# Paired mutations in an antibody Fv against an archaeal eL19 domain protein

The surface covered by the antibody comprised a largely hydrophobic helical face and a neighboring basic C-terminal tail. It belonged to the large ribosomal subunit protein eL19 domain-containing protein of Candidatus Bathyarchaeota archaeon. All structures and effects on binding were computed by a predictive model, and none was measured.

Target sequence: MSLKNQRRLAASLLGSGESRIWIDPEETTRVESAITRQEIKSLIDSGRIRLLQKKGVSRHLRFLRDKRQLAPVSYKLLLGMSKGGAFRSRSHVDEYVKAHELQRKR

Starting Fv: VH: EVQLQQSGAELVRPGALVKLSCKASGFTLKNHPMHWVKQRPEQGLEWIGWIFAKYGNIIYDPRFRGKASITADTSSNTAYLQLSSLTSEDAAVYYCATPSPSRMLFMDYWGQGTTLTVSA VL: DIQMTQSPSSLFASLGGKVTITCKASQDIDRYLAWFQHKPGKGPRLLIHYASTLQPGIPSRFSGSGSGRDYSFSISNLEPEDIATYYCLQYYSTPTFGGGTKLEIK

Structure prediction before any mutation:
Amino acid sequence: MSLKNQRRLAASLLGSGESRIWIDPEETTRVESAITRQEIKSLIDSGRIRLLQKKGVSRHLRFLRDKRQLAPVSYKLLLGMSKGGAFRSRSHVDEYVKAHELQRKR
Amino acid sequence: EVQLQQSGAELVRPGALVKLSCKASGFTLKNHPMHWVKQRPEQGLEWIGWIFAKYGNIIYDPRFRGKASITADTSSNTAYLQLSSLTSEDAAVYYCATPSPSRMLFMDYWGQGTTLTVSA
Amino acid sequence: DIQMTQSPSSLFASLGGKVTITCKASQDIDRYLAWFQHKPGKGPRLLIHYASTLQPGIPSRFSGSGSGRDYSFSISNLEPEDIATYYCLQYYSTPTFGGGTKLEIK
Repeated sequence: MSLKNQRRLAASLLGSGESRIWIDPEETTRVESAITRQEIKSLIDSGRIRLLQKKGVSRHLRFLRDKRQLAPVSYKLLLGMSKGGAFRSRSHVDEYVKAHELQRKR
Repeated sequence: EVQLQQSGAELVRPGALVKLSCKASGFTLKNHPMHWVKQRPEQGLEWIGWIFAKYGNIIYDPRFRGKASITADTSSNTAYLQLSSLTSEDAAVYYCATPSPSRMLFMDYWGQGTTLTVSA
Repeated sequence: DIQMTQSPSSLFASLGGKVTITCKASQDIDRYLAWFQHKPGKGPRLLIHYASTLQPGIPSRFSGSGSGRDYSFSISNLEPEDIATYYCLQYYSTPTFGGGTKLEIK
């Protein structure tokens, strides 16, 4: 049983590395039978395949809070977004914070 | 122009369940947090929670966990507040509120409110 | 959570006069405080954010100040339309409202 091709296709569709692809362990047989990009997209849409949050993003958000660059409310908003797959990198977080004026005021 | 149109007044029995709605226009609800606030004359305003639908980010005040369920239907640009196991303590006016696009954290725009009456 | 103690609970004042309402937070909220006006039959109206910044379209007779745990809100040159209940809200963390101040004008 190999999910290498399914993982590769999901990574391509989600614009990420294969190590960030989560496949529901209770749905392995269903995922294994998916061959086309459209079938993999359907599994992504149904939540059986999803993108894992990068550890560096969560650590970066905590760093920004601890350096007093984010108020606790801003941190809570951004952390929830990150868990929902909003950010692909630490620099993406920084760009979002600036674009939406989420920096802590002095 | 941002507008929040809330559903009409509700009269319900104790123990029932109700679902209140808040339809957004002038912005895409999916891309902004939506807040819910409870108002009782003697207790003033109470924040219930928010939803950021795009990311499934839902947060409740602990006092409303188990009582309130906040959802959204992004295809109809509508947020919902569901209240379960209704008692006289739930009789209140309920508001939805959303930030301006540039300021994600505030309650800049408010709906007109929905009055919920709970009768024995 | 952060508790907000608002005083007084009610006020009577004269037209053209000045009133001051206070809010004390249970911890330092770093000026993450807003003031709302609430009239029956309408949704609340945001007047002031970040302790002292007026919202667009709000008359300059409304003002706010404070830092740390202690915040004040004032209305000068009172007009009949200022009859309302006023609330502070901290948004440093999970938002909480003060108990409100009902303003009546003689």

Numbering is sequential along each chain. Antibody residues are marked heavy or light, and unmarked residues belong to the target.

In the starting model, heavy CDR-H2 lay along the helix around Leu77 and Met81, and CDR-H3 reached Val73, His100 and Leu102. The light chain covered the beginning of the helix and the tail residues Arg104 and Lys105. Each mutant was built from, and compared with, the best design so far, termed the working design.

## Mutant 1

Light D30S/Y92S was predicted to diminish binding sharply. Light Asp30 had formed a salt bridge with Arg104, while light Tyr92 lay against Pro72 and Arg104 and hydrogen-bonded to Arg104 and the Val73 backbone. The mutant could not be placed reliably, perhaps because serine left too little packing surface.

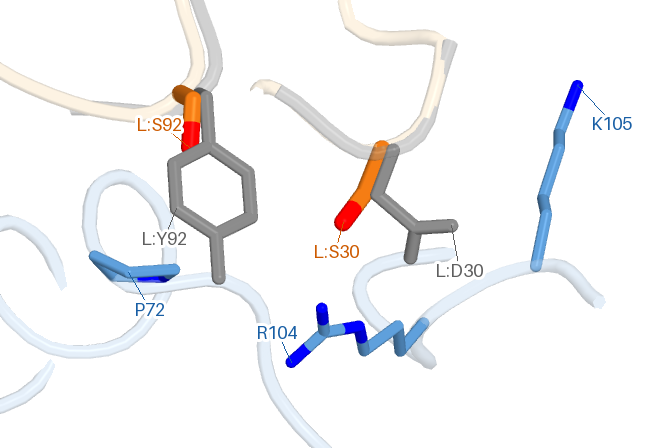
Light D30S/Y92S overlaid on the earlier pose, with old side chains gray, new ones orange, and target Pro72, Arg104 and Lys105 blue. Only one of the repeated predictions is pictured each time, with dashes for its possible hydrogen bonds; the text goes by what most predictions agree on, which may be fewer bonds.

## Mutant 2

Heavy P33M/light D30Y left predicted affinity about the same and was not kept. Heavy Met33 packed against Leu77, which proline had only grazed, but heavy Phe52 lost its contact there. Light Tyr30 replaced the Arg104 salt bridge with packing and hydrogen-bonded to Arg68. These exchanges may have canceled out.

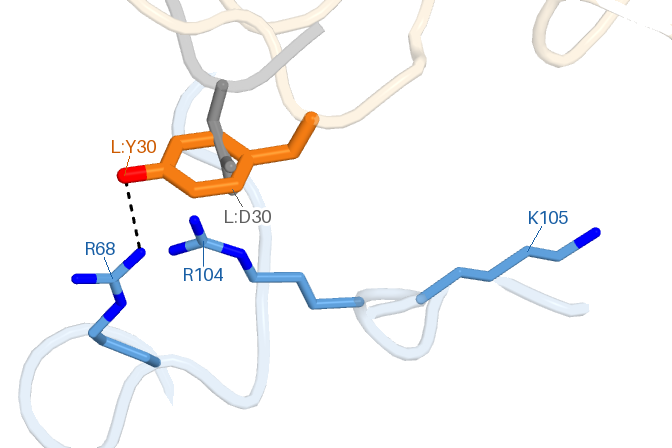
Light D30Y with Arg68, Arg104 and Lys105.

## Mutant 3

Light Y32L/Y92K gave a large predicted loss. Both tyrosines had rested against Arg104, and light Tyr32 also contacted Ala71 and the Lys105 backbone. No dependable pose emerged. Removing two rings and adding positive charge beside a basic tail could both have contributed.

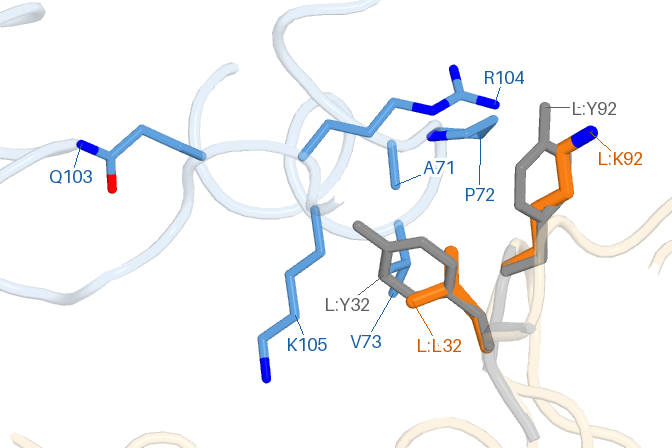
Light Y32L/Y92K overlaid on the earlier pose, near Ala71, Pro72, Arg104 and Lys105.

## Mutant 4

Light R31Y/Y91F was predicted to boost binding and became the working design. Neither arginine nor tyrosine at light position 31 made a persistent target contact, and light position 91 only brushed Val73 before and after. The contacts did not explain the gain, although removing a positive charge may have eased repulsion from the tail.

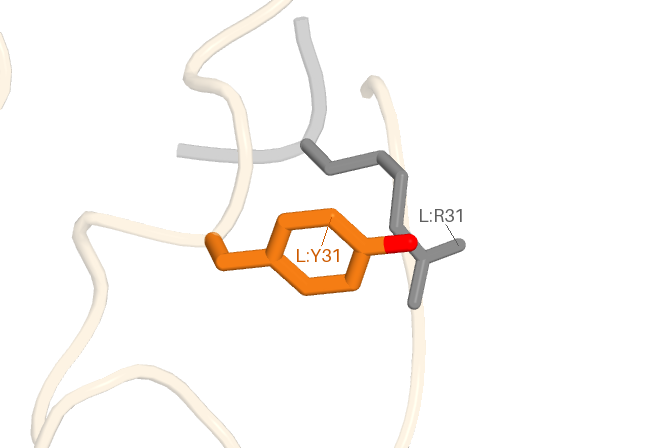
Light R31Y, with no target residue near enough to be drawn.

## Mutant 5

Light Y32S/F91R was a much poorer predicted binder. Light Ser32 lost the tyrosine's contact with Ala71, and light Arg91 brought a charge close to hydrophobic Val73 while scarcely reaching it. Heavy Met104 also left Leu77. New contacts from light Tyr31 to Lys105 and light Tyr50 to the Glu101 backbone apparently did not compensate.

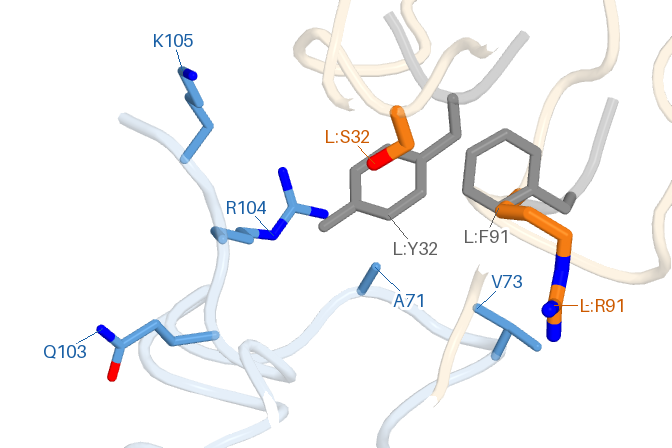
Light Y32S/F91R with Ala71, Val73, Arg104 and Lys105.

## Mutant 6

With heavy Y55T/light Y32N, predicted affinity was lower. Heavy Tyr55 had spanned Met81, Gly84 and Ala86, whereas threonine reached only Gly80, and light Asn32 kept little of the Ala71 contact. Heavy Asn57 lost its contacts and light Asp30 its salt bridge, although light Asp28 gained one with Arg68. The smaller side chains may have let the interface shift.

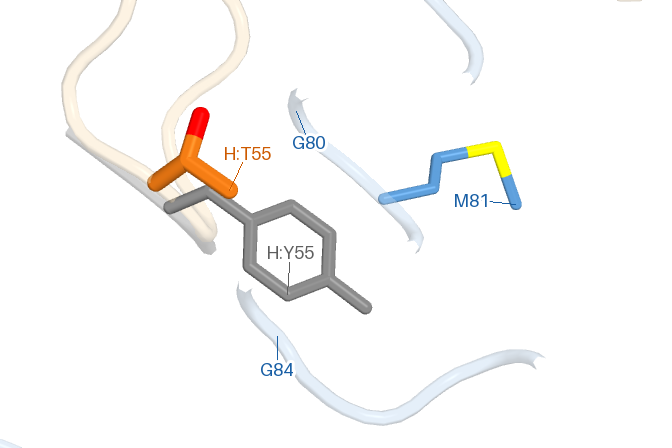
Heavy Y55T near Gly80, Met81 and Gly84, with the old binder overlaid on the new pose.

## Mutant 7

Heavy F52W/L105S was computed to be strongly unfavorable. Heavy Phe52 had covered Leu77 and Met81, and heavy Leu105 had bridged Val73 and Leu102. Crowding by tryptophan or lost hydrophobic packing could have been responsible, but the modelled pose was too uncertain to tell.

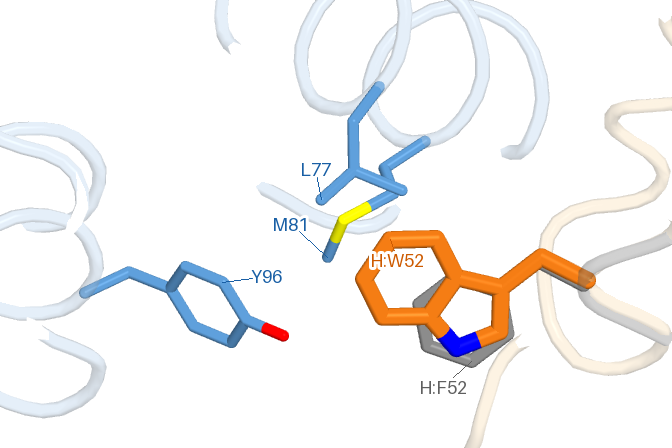
Heavy F52W overlaid on the earlier pose, near Leu77, Met81 and Tyr96.

## Mutant 8

Heavy L105S/light Y50K produced a predicted loss. Heavy Ser105 still met Val73 but no longer Leu102. Light Lys50 gave up the tyrosine's packing against Lys105, possibly through charge repulsion. Leu77 also lost its contact with heavy Met104 and its backbone hydrogen bond to heavy Asn57.

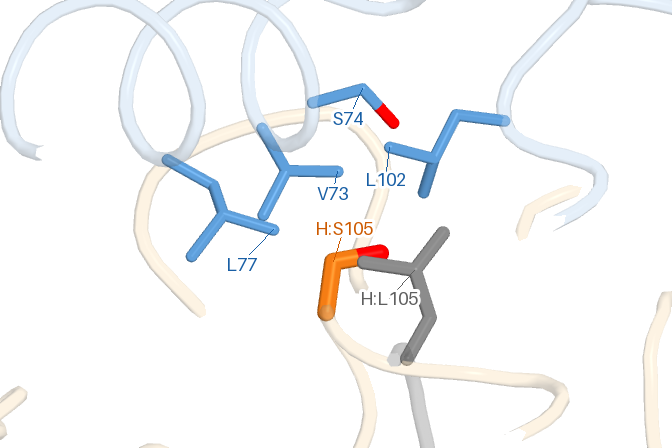
Heavy L105S with Val73, Ser74, Leu77 and Leu102.

## Mutant 9

Heavy M104R/light Y92D had far lower predicted affinity. Heavy Met104 had lain against Leu77 and His100, and light Tyr92 against Ala71, Pro72 and Arg104. Both mutations put charges at packing positions, which may explain why no credible complex was obtained.

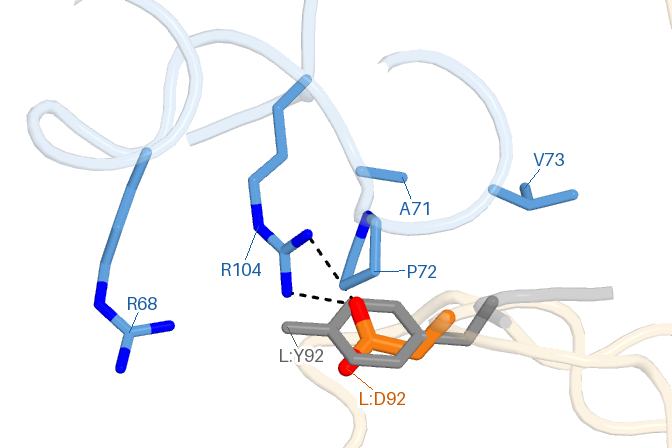
Light Y92D with Ala71, Pro72, Val73 and Arg104.

## Mutant 10

Heavy N57D/light Y32F was computed to be roughly neutral and was not carried forward. Heavy Asp57 stayed against Gly80 but lost the hydrogen bond to the Leu77 backbone. Light Phe32 kept Ala71 and added Val73 and Arg104, while light Asp30 gained tail contacts. A ring without the hydroxyl seemed adequate in this setting.

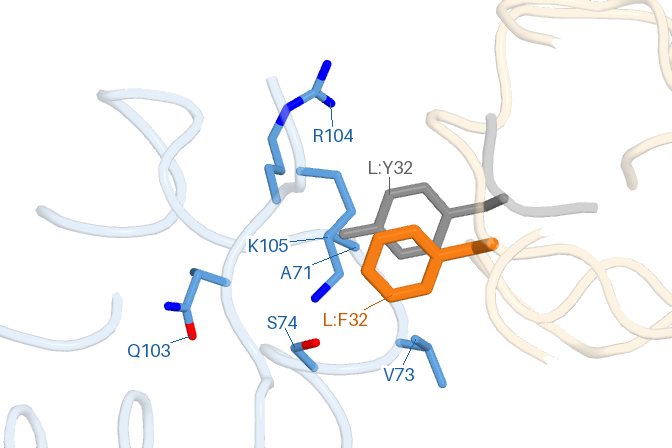
Light Y32F with Ala71, Val73, Arg104 and Lys105.

## Mutant 11

Light Y92N/S93G was predicted to diminish binding greatly. Light Asn92 preserved the backbone hydrogen bond with Val73 but lost the tyrosine's contacts with Ala71, Pro72 and Arg104. Light position 93 remained marginal to Pro72 and Val73. The backbone bond thus appeared insufficient without the ring, though glycine may also have loosened the loop.

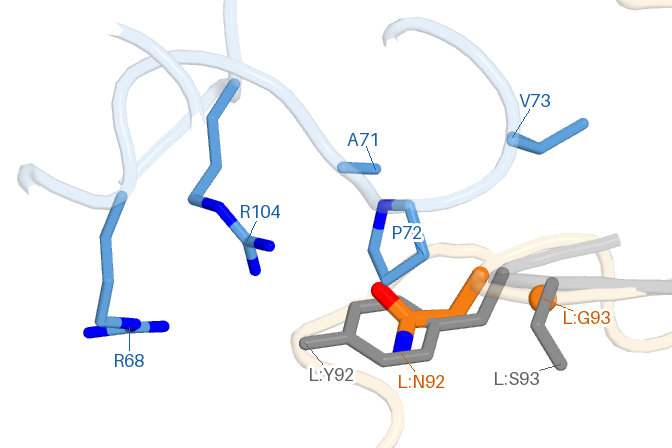
Light Y92N/S93G with Ala71, Pro72, Val73 and Arg104.

## Mutant 12

Heavy P33L/light D30S yielded a predicted gain and became the working design. Heavy Leu33 packed against Leu77, which proline had hardly reached, and heavy Met104 gained Leu102. Light Ser30 exchanged the Arg104 salt bridge for a hydrogen bond to the Lys105 backbone, and light Tyr92 stopped packing against Arg104. The salt bridge therefore seemed dispensable, pointing to light Y92S as the likelier liability in mutant 1.

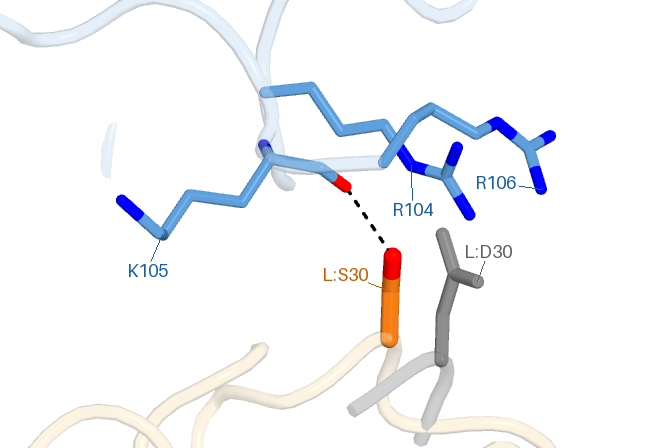
Light D30S with Arg104, Lys105 and Arg106.

## Mutant 13

Heavy L105G/light Y32F was a far poorer predicted binder and could not be positioned with confidence. Glycine removed the side chain between Val73 and Leu102. Phenylalanine had been tolerated in mutant 10, which implicated the glycine, but light Tyr32 now hydrogen-bonded to the Lys105 backbone, so its hydroxyl may also have mattered.

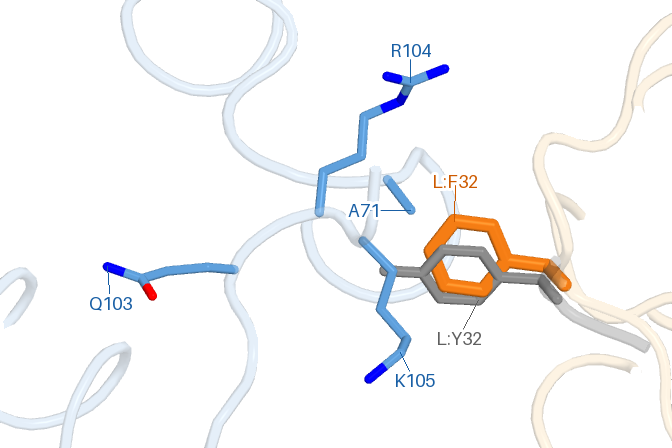
Light Y32F overlaid on the earlier pose, near Ala71, Arg104 and Lys105.

## Mutant 14

Heavy Y55L/light Y50I led to a large predicted loss. Heavy Leu55 retained Met81 and Gly84 but not Ala86, and light Ile50 still met Lys105. Heavy Asn57 lost its bond to Leu77, while light Tyr92 regained packing against Arg104. These modest changes did not readily explain the size of the effect.

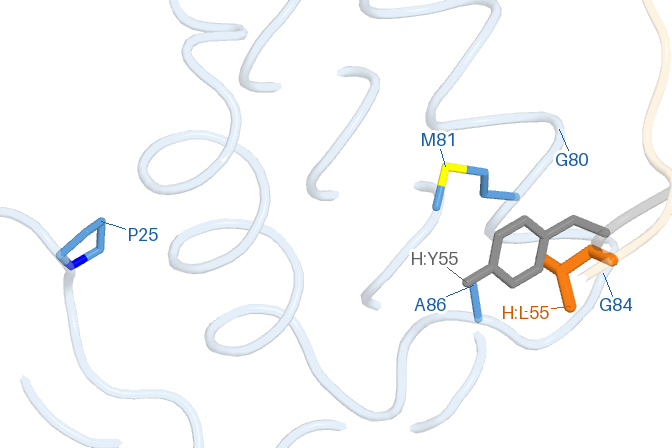
Heavy Y55L with Gly80, Met81, Gly84 and Ala86.

## Mutant 15

Heavy N57Q/M104P made no appreciable difference to predicted binding and was set aside. Heavy Gln57 remained against Gly80 and bonded to the backbone of Lys76 instead of Leu77. Heavy Pro104 kept the methionine's contacts with Leu77, His100 and Leu102, suggesting that another nonpolar residue could serve there.

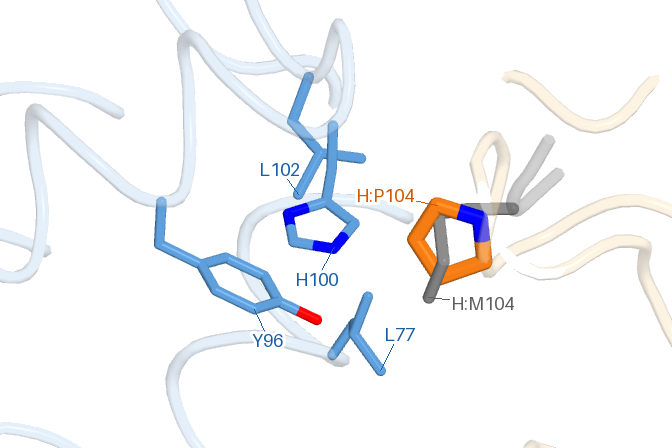
Heavy M104P with Leu77, Tyr96, His100 and Leu102.

## Mutant 16

Heavy R103Y/light S93D had higher predicted affinity and became the working design. Heavy Tyr103 lay against Leu102, whereas arginine had made no lasting contact. Light Asp93 kept the serine's contact with Pro72 and added a salt bridge to Lys76, and heavy Met104 reached Tyr96. Both mutations lowered the antibody's net charge, plausibly suiting this basic target, but their contributions could not be separated.

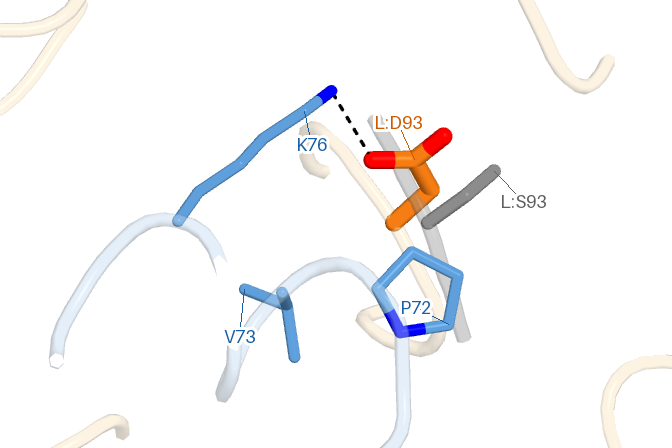
Light S93D with Pro72, Val73 and Lys76.

## Mutant 17

Heavy L105D/light Y32F was computed to be highly unfavorable. Heavy Leu105 had packed against Val73 and Leu77, which aspartate only skimmed. Light Phe32 lost both packing and hydrogen bonding to Lys105 and met Arg104 instead. A carboxylate at the hydrophobic center was probably costly, despite a new salt bridge between heavy Lys54 and Glu26.

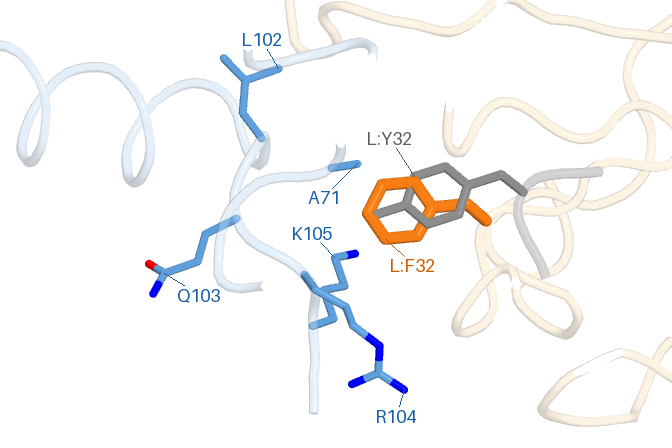
Light Y32F with Ala71, Leu102, Arg104 and Lys105.

## The resulting design and the target's preferences

Mutant 16 was the best design overall and a far better predicted binder than the starting Fv. It carried heavy P33L/R103Y and light D30S/R31Y/Y91F/S93D, and its interface was modelled with confidence.

Final Fv: VH: EVQLQQSGAELVRPGALVKLSCKASGFTLKNHLMHWVKQRPEQGLEWIGWIFAKYGNIIYDPRFRGKASITADTSSNTAYLQLSSLTSEDAAVYYCATPSPSYMLFMDYWGQGTTLTVSA VL: DIQMTQSPSSLFASLGGKVTITCKASQDISYYLAWFQHKPGKGPRLLIHYASTLQPGIPSRFSGSGSGRDYSFSISNLEPEDIATYYCLQFYDTPTFGGGTKLEIK

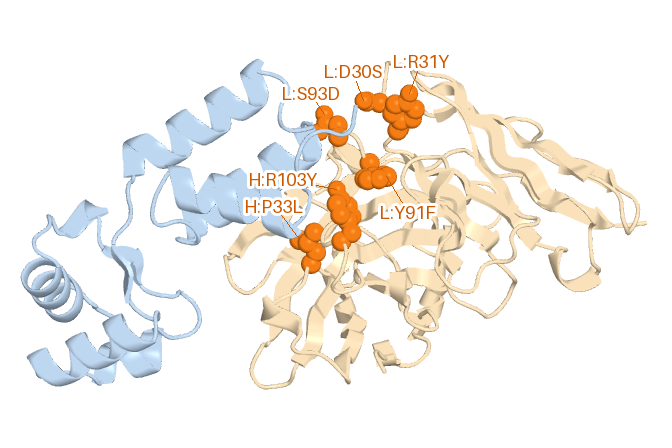
The final complex, with the target pale blue, the antibody pale orange and side chains that differ from the start as orange spheres.

Because mutations came in pairs, preferences at single positions remained inferences. The predictions favored hydrophobic cover over Val73, Leu77, Met81 and Leu102, supplied by heavy Leu33, Trp50, Phe52, Tyr103, Met104 and Leu105. Around this center they favored aromatic rings: light Tyr92 at Ala71 and Pro72, light Tyr32 and Tyr50 at Lys105, and heavy Tyr55 over Gly84 and Ala86. Polar residues suited the rim, where light Asp93 and Thr94 engaged Lys76, and light Ser30 and heavy Asn57 bonded to the target backbone, although these last two positions accepted alternatives.

The predictions disfavored every mutant that put a small or charged residue at heavy position 105, removed the ring at heavy position 55 or light positions 32, 50 or 92, or introduced lysine or arginine. Overall, they favored an intact hydrophobic and aromatic center, extended toward Leu77 and Leu102, with fewer arginines around it.